# Antibody replacements against a Lentilactobacillus protein

The target is a protein co-occurring with transport systems, from Lentilactobacillus.

Target sequence: MIRAYSNSVSTAIDEIGLVQLINKKIISLTVEYPLLDKLNYYLLENNYQIKDTSYTDKVTIAVAVSEQEVDKFLEDITNLLANQFKSSIGDTEIFEVDFEK

Starting antibody Fv, numbered sequentially along each chain: VH: DVQLQESGPSLVKPSQTLSLTCSVTGDSITSDYWSWIRKFPGNRLEYMGYVSYKGRTYYNPSLKSRISITRDTSKNQYYLDLNSVTTEDTATYYCANLPSGYWGQGTLVTVSA VL: DIVLTQSPATLSVTPGNSVSLSCRASQSVNQMLHWYQQKSHESPRLLIKAASALESGIPSRFSGSGSGTDFTLSINSVETEDFGMYFCQQSNQLPRTFGGGTKLEIK

Predicted complex (target, then binder):
Amino acid sequence: MIRAYSNSVSTAIDEIGLVQLINKKIISLTVEYPLLDKLNYYLLENNYQIKDTSYTDKVTIAVAVSEQEVDKFLEDITNLLANQFKSSIGDTEIFEVDFEK
Amino acid sequence: DVQLQESGPSLVKPSQTLSLTCSVTGDSITSDYWSWIRKFPGNRLEYMGYVSYKGRTYYNPSLKSRISITRDTSKNQYYLDLNSVTTEDTATYYCANLPSGYWGQGTLVTVSA
Amino acid sequence: DIVLTQSPATLSVTPGNSVSLSCRASQSVNQMLHWYQQKSHESPRLLIKAASALESGIPSRFSGSGSGTDFTLSINSVETEDFGMYFCQQSNQLPRTFGGGTKLEIK
């Protein structure tokens, strides 16, 4: 099951750890079924958050990626899949992630 | 076509290290994810871990720190080391490229005094 | 770990008849559930990827269905070469896990 970091947390409580707000783009990746599991290994290995997956004649996976990392992410996917995918860059969403002290 | 072949000793003594080699042909091990799986007597399968296309590893927590998976890209081989084996490690060991569904033929390793 | 429970453990069938094999996951694996066949002394053979996508070279009498926790492999008009073990495997999370298998045997 894909973990989402989106939640509402009060930042006023000093002794419970803090969260930080991160802007992420929703990147849609469309692959043929033979490449699905290879892509899934990569996403799990690198702790990417999958927002949604749709199954038609191909598979489209919506992945939340930090705005600053989008270009590197797409380069990594291009190398991993030998450019055998389509992508689209969607809207920015705000995510809460735990702040490590 | 991708082919995988396991090799190594079929008998290992308790407390020793079980060491296996997977030889891969038809594809480079730097292009995909490469796994070890074992099948116990009674047909229970256990996923052991992988080495990635960049050489990063994942190990099943059930094996704790006993497992090591390494590779040699110049030989197009990857390896399994399982330390401190007991008779409960007796199994048929498979190397596999799970994303594409390619498996080796498997090698039975018996752990016995 | 996600537990995959296959049933029945053994299924006896006369060639020509159709069968269905069940795989149930302890939590949702979405559609990341794959089916393998393994005959005696052979490597596992991937049949179905992502619940329902038939692998190239696999006869069309094999089909898969389901999502979430309940999955089915169907074999329409079983042929003699179909007897053997069938495993489901999930790739929704690590570690990957496998079902206990269903043995398909001649009645």
């Amino acid at each position: 099951m894909i973990r989402a970091y989106s939640n509402s947390v009060s930042t006023a409580i000093d002794e419970i750890g803090l969260v930080q707000l991160i802007n992420k783009k929703i990147i849609s990746l469309t692959v043929e079924y033979p490449l699905l599991d290879k892509l899934n290994y990569y996403l799990l290995e690198n702790n990417y958050q999958i927002k949604d997956t749709s199954y038609t004649d191909k598979v489209t996976i919506a992945v939340a990626v930090s705005e600053q990392e989008v270009d590197k992410f797409l380069e990594d996917i291009t190398n991993l899949l030998a450019n055998q995918f389509k992508s689209s860059i969607g809207d920015t969403e705000i995510f809460e992630v735990d702040f490590e002290k | 076509d991708v082919q995988l072949q396991e090799s190594g000793p079929s008998l290992v003594k308790p407390s020793q290290t079980l060491s296996l080699t997977c030889s891969v042909t038809g594809d480079s091990i730097t292009s995909d994810y490469w796994s070890w799986i074992r099948k116990f007597p009674g047909n229970r399968l256990e996923y052991m871990g992988y080495v990635s296309y960049k050489g990063r590893t994942y190990y099943n927590p059930s094996l704790k720190s006993r497992i090591s998976i390494t590779r040699d890209t110049s030989k197009n081989q990857y390896y399994l080391d399982l330390n401190s084996v007991t008779t409960e490690d007796t199994a048929t060991y498979y190397c596999a490229n799970l994303p594409s569904g390619y498996w080796g033929q498997g090698t039975l390793v018996t752990v016995s005094a | 770990d996600i537990v995959l429970t296959q049933s029945p453990a053994t299924l006896s069938v006369t060639p020509g008849n159709s069968v269905s094999l069940s795989c149930r996951a302890s939590q949702s694996v979405n559609q990341m559930l794959h089916w393998y066949q393994q005959k005696s002394h052979e490597s596992p053979r991937l049949l179905i990827k992502a619940a329902s996508a038939l692998e190239s070279g696999i006869p069309s009498r094999f089909s898969g269905s389901g999502s979430g926790t309940d999955f089915t492999l169907s074999i329409n008009s079983v042929e003699t070469e179909d007897f053997g073990m069938y495993f489901c495997q999930q790739s929704n999370q690590l570690p990957r896990t496998f079902g206990g298998g269903t043995k398909l045997e001649i009645k």

All structures and binding outcomes here come from computation, and none from experiment.

## Step 1

Q: What do heavy Ser31Asp and Asp32His, both in CDR-H1, do to the starting design?

A: They are predicted to be very harmful and are dropped. Originally, heavy Ser31 hydrogen-bonds through its backbone to target Lys38, a helix residue that heavy Asp32 also lies against. Shifting the negative charge along the loop may upset that fit, but the variant cannot be placed reliably enough to tell.

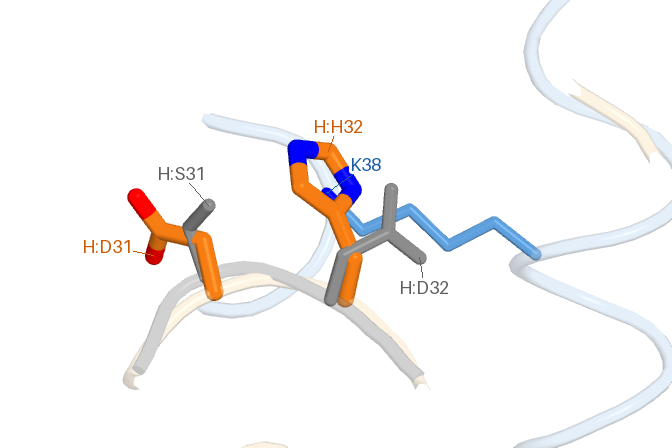
Heavy Ser31Asp and Asp32His are laid onto the earlier pose near target Lys38, with old side chains gray, new ones orange and target residues blue. In every panel, a dashed line is a polar contact in that particular model; a bond that most other predictions lack is treated as absent in the text.

## Step 2

Q: How do light Gln31Lys in CDR-L1 and light Ala53Tyr in CDR-L2 fare?

A: The pair is predicted to strengthen binding, and the variant becomes the parent sequence, on which further replacements are made. Light residue 31 still rests against Tyr55 on a target strand, and light residue 53 against target Tyr33. An aromatic ring offers more packing surface than alanine's methyl, which may help, though neither replacement is tested alone. The gain comes despite heavy Lys54 now sitting near the similarly charged target Lys72.

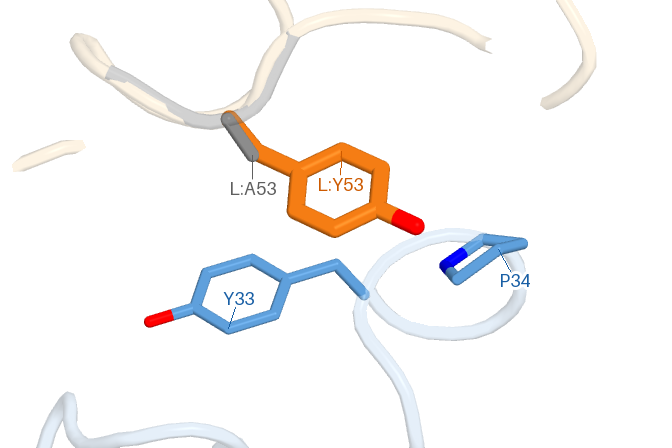
Light Ala53Tyr is shown with target Tyr33 and Pro34.

## Step 3

Q: What follows from heavy Tyr33Phe in CDR-H1 with light Asn30Phe in CDR-L1?

A: The variant is inferior by the score and is set aside. Heavy Phe33 preserves the ring's contacts with target Tyr41, Tyr42 and Glu45, but lacks the hydroxyl that hydrogen-bonds to that glutamate. Light residue 30 only grazes the target in either form, while light Ser91 loses a backbone hydrogen bond to target Asn40. Either missing bond could contribute.

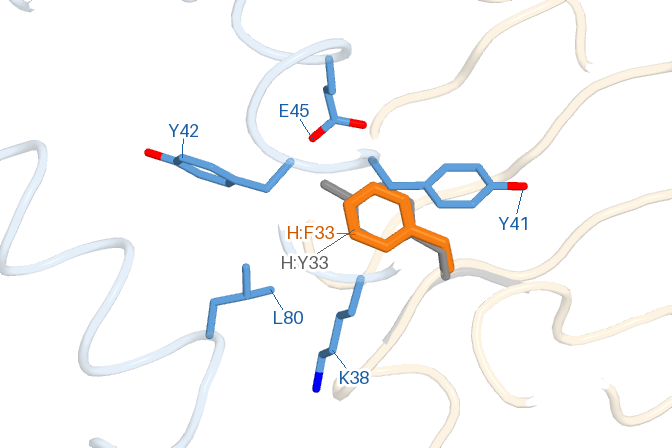
Heavy Tyr33Phe is shown with target Tyr41, Tyr42 and Glu45.

## Step 4

Q: What if heavy Tyr33Phe is paired with heavy Tyr50Phe in CDR-H2?

A: This is predicted to be strongly deleterious, so the parent sequence stands. Both parent tyrosines lie against target Tyr41 and hydrogen-bond to target Glu45. The variant has no dependable pose, but removing both hydroxyls plausibly leaves the carboxylate short of partners.

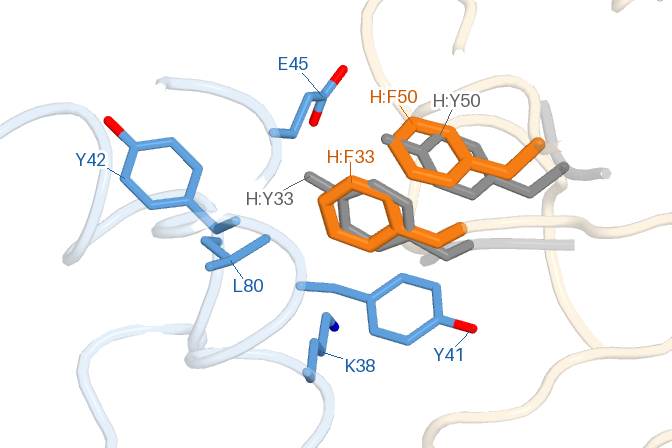
Heavy Tyr33Phe and Tyr50Phe appear beside target Tyr41, Tyr42 and Glu45.

## Step 5

Q: How does the design respond to heavy Ser31Gly with heavy Pro99Ile in CDR-H3?

A: Binding is predicted to weaken, and neither replacement is kept. Heavy Gly31 retains the backbone bond to target Lys38, and heavy Ile99 meets target Asp37, Lys38 and Tyr41 as proline does. However, heavy Asp32 loses contact with target Lys38, and heavy Tyr33 and Tyr53 with target Tyr42. The bulkier isoleucine or the more flexible glycine may loosen the surrounding fit.

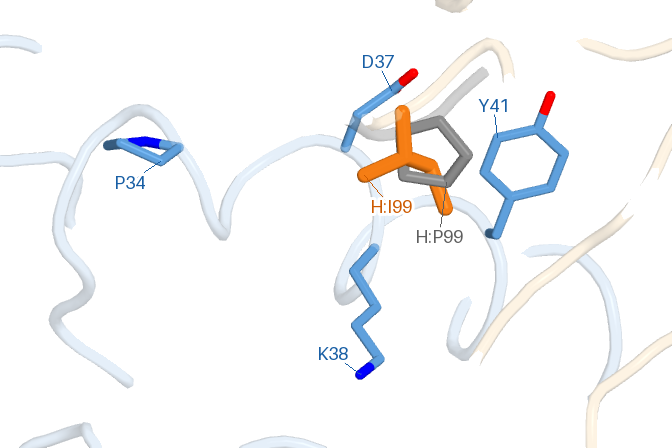
Heavy Pro99Ile is drawn with target Asp37, Lys38 and Tyr41.

## Step 6

Q: What is the effect of heavy Asp32Glu together with heavy Tyr33Phe?

A: The result is far inferior by the score and is discarded. Glutamate keeps the charge beside target Lys38 but lengthens the side chain, while phenylalanine again removes a hydrogen-bond donor for target Glu45. Both could disturb CDR-H1, although the modelled complex is too uncertain to show how.

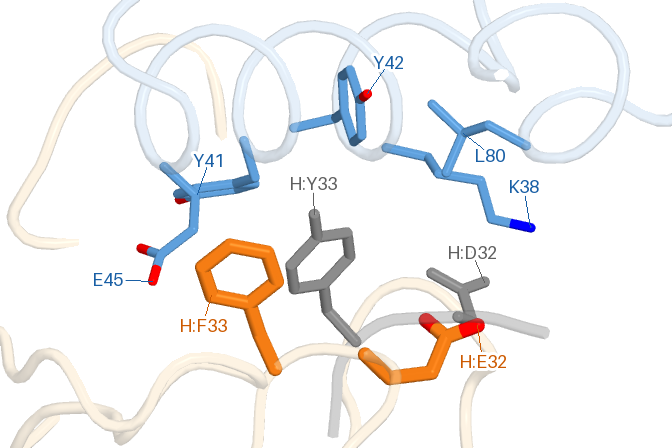
Heavy Tyr33Phe and Asp32Glu are shown with target Lys38, Tyr41, Tyr42 and Glu45.

## Step 7

Q: What happens with heavy Tyr50Lys and, in CDR-L1, light Met32Phe?

A: They are predicted to be very harmful, leaving the parent sequence in place. Heavy Tyr50 supplies a ring against target Tyr41 and a hydroxyl for target Glu45; lysine could complement the acid but lacks the ring. Light Met32 fits against target Leu36, Asp37 and Asn40, where a rigid phenyl group may be awkward. No trustworthy pose emerges to check either idea.

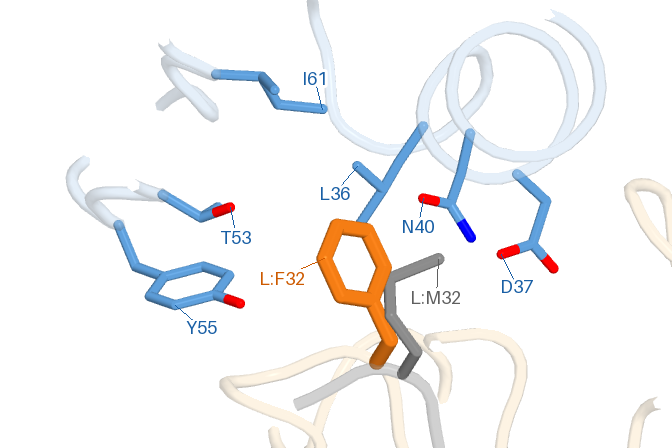
Light Met32Phe appears with target Leu36, Asp37, Asn40 and Tyr55.

## Step 8

Q: How do heavy Tyr33Ser and heavy Arg56Pro, the latter in CDR-H2, compare with the parent sequence?

A: They are predicted to weaken binding greatly and are not adopted. Heavy Arg56 forms a salt bridge with target Glu45 and a hydrogen bond with target Asn46, and proline's side chain can make neither. Serine also gives up the broad packing of heavy Tyr33. The new contacts are uncertain, but target Glu45 probably loses support from both positions.

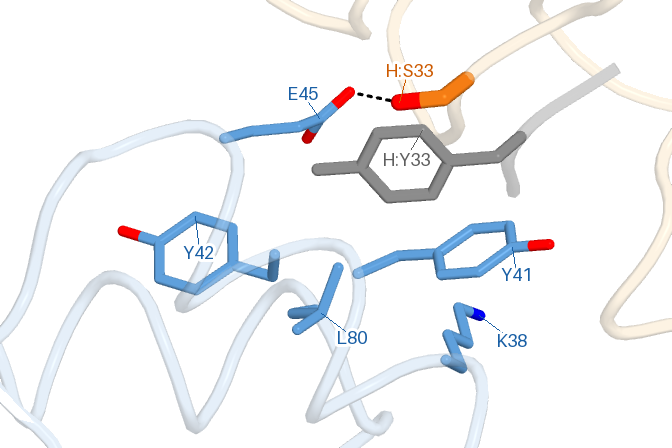
Heavy Tyr33Ser is drawn with target Tyr41, Tyr42 and Glu45.

## Step 9

Q: What about heavy Tyr33Ile and Arg56Ala at the same positions?

A: This pair is predicted to be strongly deleterious too, and is dropped. Isoleucine offers hydrophobic bulk without a flat ring or hydroxyl, and alanine lacks arginine's reach and charge. Neither side chain can hydrogen-bond to target Glu45, a possible cause that remains unconfirmed without a reliable structure.

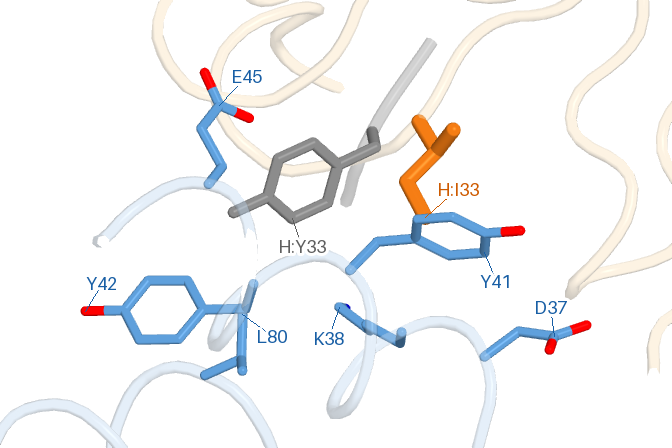
Heavy Tyr33Ile is shown near target Tyr41, Tyr42 and Glu45.

## Step 10

Q: What comes of heavy Tyr53Ile in CDR-H2 with light Met32Tyr?

A: The variant is far inferior by the score, so the parent sequence stays. Heavy Tyr53 spans target Tyr42 and Leu80, whereas isoleucine reaches only the leucine. Light Tyr32 keeps methionine's contacts with target Leu36 and Asn40 but loses target Asp37. A new hydrogen bond from light Asn30 to target Tyr55 apparently cannot make up for the reduced packing.

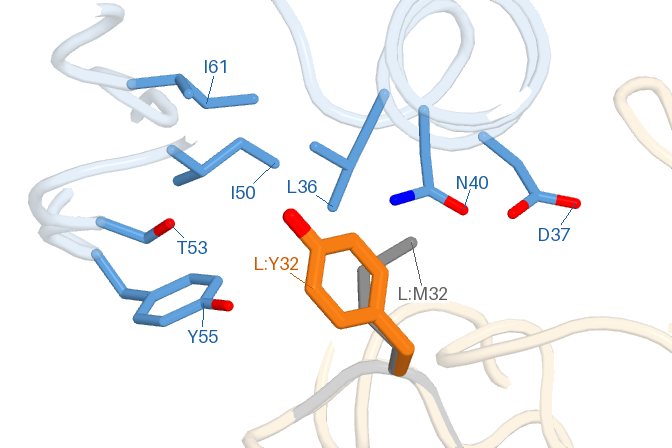
Light Met32Tyr is shown with target Leu36, Asp37, Asn40 and Tyr55.

## Step 11

Q: How do the CDR-H3 neighbours heavy Leu98Trp and Pro99Leu perform?

A: They are predicted to be very harmful and are left behind. Heavy Trp98 presses against target Asp37, Lys38 and Tyr41, where leucine makes only glancing contact, but heavy Leu99 retains just target Asp37. The antibody shifts, gaining contacts with target Tyr41, Glu45 and Asn46 while CDR-H1 loses its hold on target Lys38 and Tyr42. The added bulk may push it out of position.

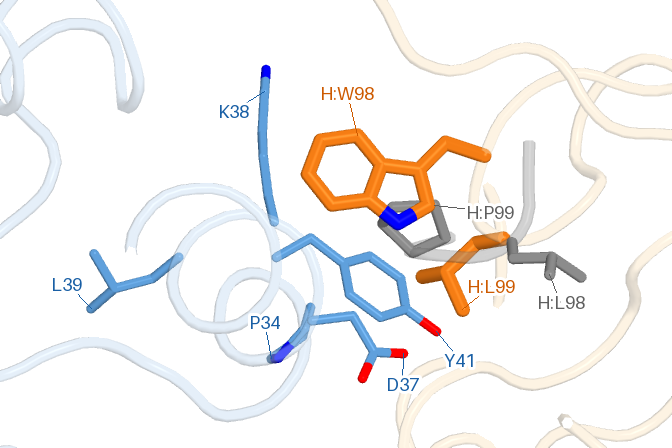
Heavy Pro99Leu and Leu98Trp appear with target Asp37, Lys38 and Tyr41.

## Step 12

Q: What do heavy Arg56Lys and, in CDR-L3, light Asn92Ser do?

A: They are predicted to be beneficial, and both enter the parent sequence. Heavy Lys56 still lies against target Glu45, though without arginine's salt bridge or its bond to target Asn46. Light residue 92 only brushes target Leu44 before and after.

Elsewhere, light Arg96 regains a salt bridge to target Asp37 seen in the starting design, heavy Lys54 is no longer close to target Lys72, and light Met32 loses contact with target Asp37. The direct contacts do not explain the gain, which may come from these indirect changes in charge pairing.

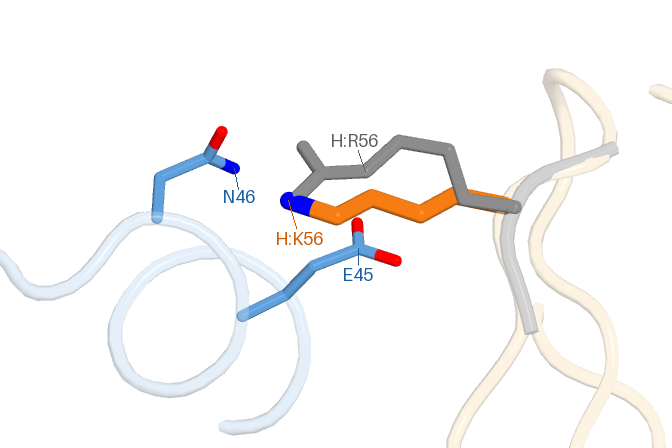
Heavy Arg56Lys is drawn with target Glu45 and Asn46.

## Step 13

Q: What results from heavy Ser31Gly with light Ser92Asp?

A: The combination is predicted to weaken binding and is not kept. The backbone bond from heavy residue 31 to target Lys38 survives, and light Asp92 merely skims target Asn40 and Leu44. Heavy Ser52 even gains a hydrogen bond to target Glu45, and light Met32 meets target Asp37 again. These contacts leave the decline unexplained; glycine's flexibility or the added negative charge might be responsible.

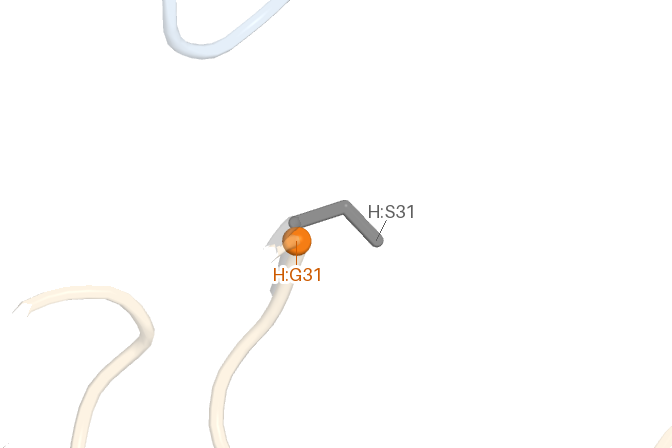
Heavy Ser31Gly is shown with no target residue close enough to draw.

## Step 14

Q: How does the design fare with heavy Lys56Arg and light Tyr53Ser?

A: It is far inferior by the score, and the parent sequence is retained. The restored arginine touches target Glu45 without recovering its salt bridge, and heavy Lys54 again approaches target Lys72. Light Ser53 still contacts target Tyr33 but has much less surface to offer. This fits a preference for a ring there, as step 2 suggests, although neither step isolates it.

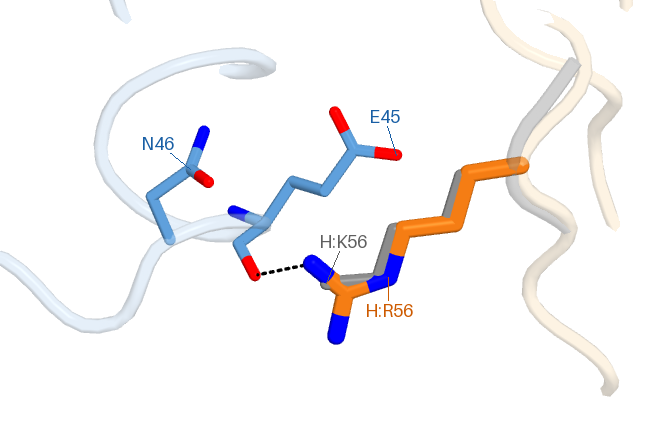
Heavy Lys56Arg appears beside target Glu45 and Asn46.

## Step 15

Q: What if heavy Ser31Gly accompanies heavy Lys56Gln?

A: The pair is predicted to be deleterious and is discarded. Heavy Gly31 keeps the bond to target Lys38, heavy Gln56 stays against target Glu45, and light Met32 regains target Asp37, so the contacts offer no clear cause. Losing a positive charge near the glutamate may matter, as may the glycine shared with steps 5 and 13.

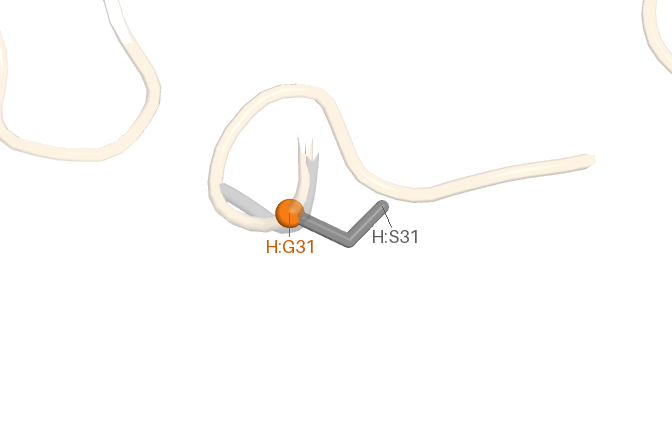
Heavy Ser31Gly appears without target residues, as none is near enough to draw.

## Step 16

Q: What is the effect of heavy Pro99Ser with light Ser91Pro in CDR-L3?

A: The variant is superior by the score and becomes the parent sequence. Heavy Ser99 trades proline's packing for a hydrogen bond to the backbone of target Lys38. Light Pro91 gives up serine's bond to target Asp37 and makes a backbone bond to target Asn40.

Nearby, heavy Ser35 gains a hydrogen bond to target Tyr41, and light His34 gains one to target Asp37. This rearranged polar network seems to outweigh both the loss of the light Arg96 salt bridge and the return of heavy Lys54 toward target Lys72. Neither replacement can be credited alone.

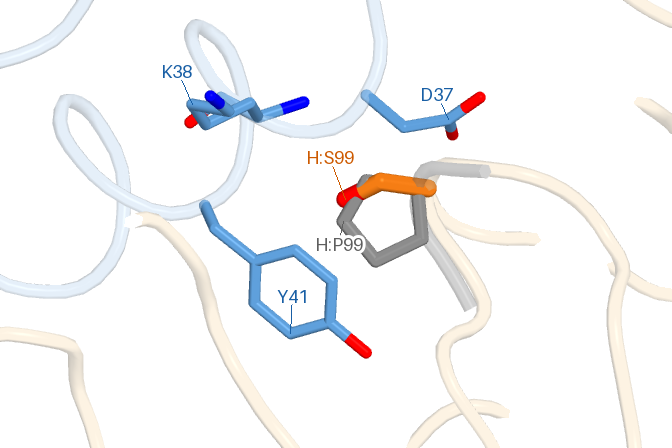
Heavy Pro99Ser is shown with target Asp37, Lys38 and Tyr41.

## Step 17

Q: What follows from heavy Ile29Val in CDR-H1 with heavy Tyr50Trp?

A: The pair is predicted to be neutral, so the parent sequence is unchanged. Heavy residue 29 makes no consistent target contact in either form. Heavy Trp50 maintains the packing against target Tyr41 and Glu45 but loses the hydrogen bond to the latter. Heavy Ser52 picks up a bond to that glutamate, perhaps compensating.

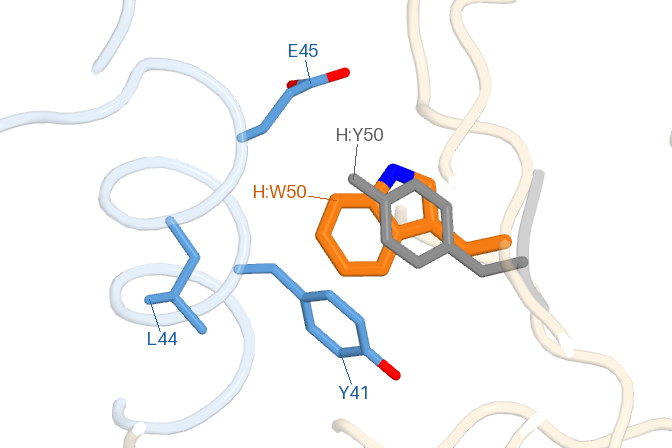
Heavy Tyr50Trp is drawn with target Tyr41, Leu44 and Glu45.

## What this target wants from a binder

The best design comes from step 16 and is far superior to the start by the score, with a confidently predicted interface. It carries heavy Arg56Lys and Pro99Ser, plus light Gln31Lys, Ala53Tyr, Ser91Pro and Asn92Ser.

Final sequence: VH: DVQLQESGPSLVKPSQTLSLTCSVTGDSITSDYWSWIRKFPGNRLEYMGYVSYKGKTYYNPSLKSRISITRDTSKNQYYLDLNSVTTEDTATYYCANLSSGYWGQGTLVTVSA VL: DIVLTQSPATLSVTPGNSVSLSCRASQSVNKMLHWYQQKSHESPRLLIKAASYLESGIPSRFSGSGSGTDFTLSINSVETEDFGMYFCQQPSQLPRTFGGGTKLEIK

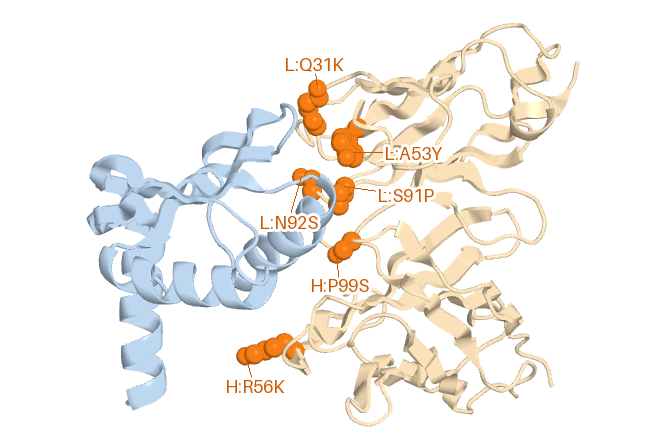
The final complex shows the target in pale blue and the binder in pale orange, with side chains that differ from the start as orange spheres.

The predictions favor aromatic side chains at heavy 33, 50 and 53, covering the helical surface formed by target Tyr41, Tyr42, Glu45 and Leu80. They also favor hydrogen-bond donors around target Glu45, notably heavy Tyr33, with heavy Lys56 alongside. Heavy 50 appears to accept tyrosine or tryptophan. Target Lys38 is held by heavy Ser31, Asp32 and the small, polar Ser99.

On the light chain, the favored design sets Tyr53 against target Tyr33, Lys31 against target Tyr55, and the flexible Met32 against target Leu36 and Asn40. Light His34 and framework Lys49 give target Asp37 polar and charged partners, while light Pro91 bonds through its backbone to target Asn40 and light Arg96 engages target Tyr41.

The predictions argue against stripping donors from around target Glu45, enlarging heavy 98 and 99, placing a ring at light 32, shrinking residue 53 of either chain, or putting glycine at heavy 31. Since every replacement is tested in a pair, these preferences for individual positions remain inferences.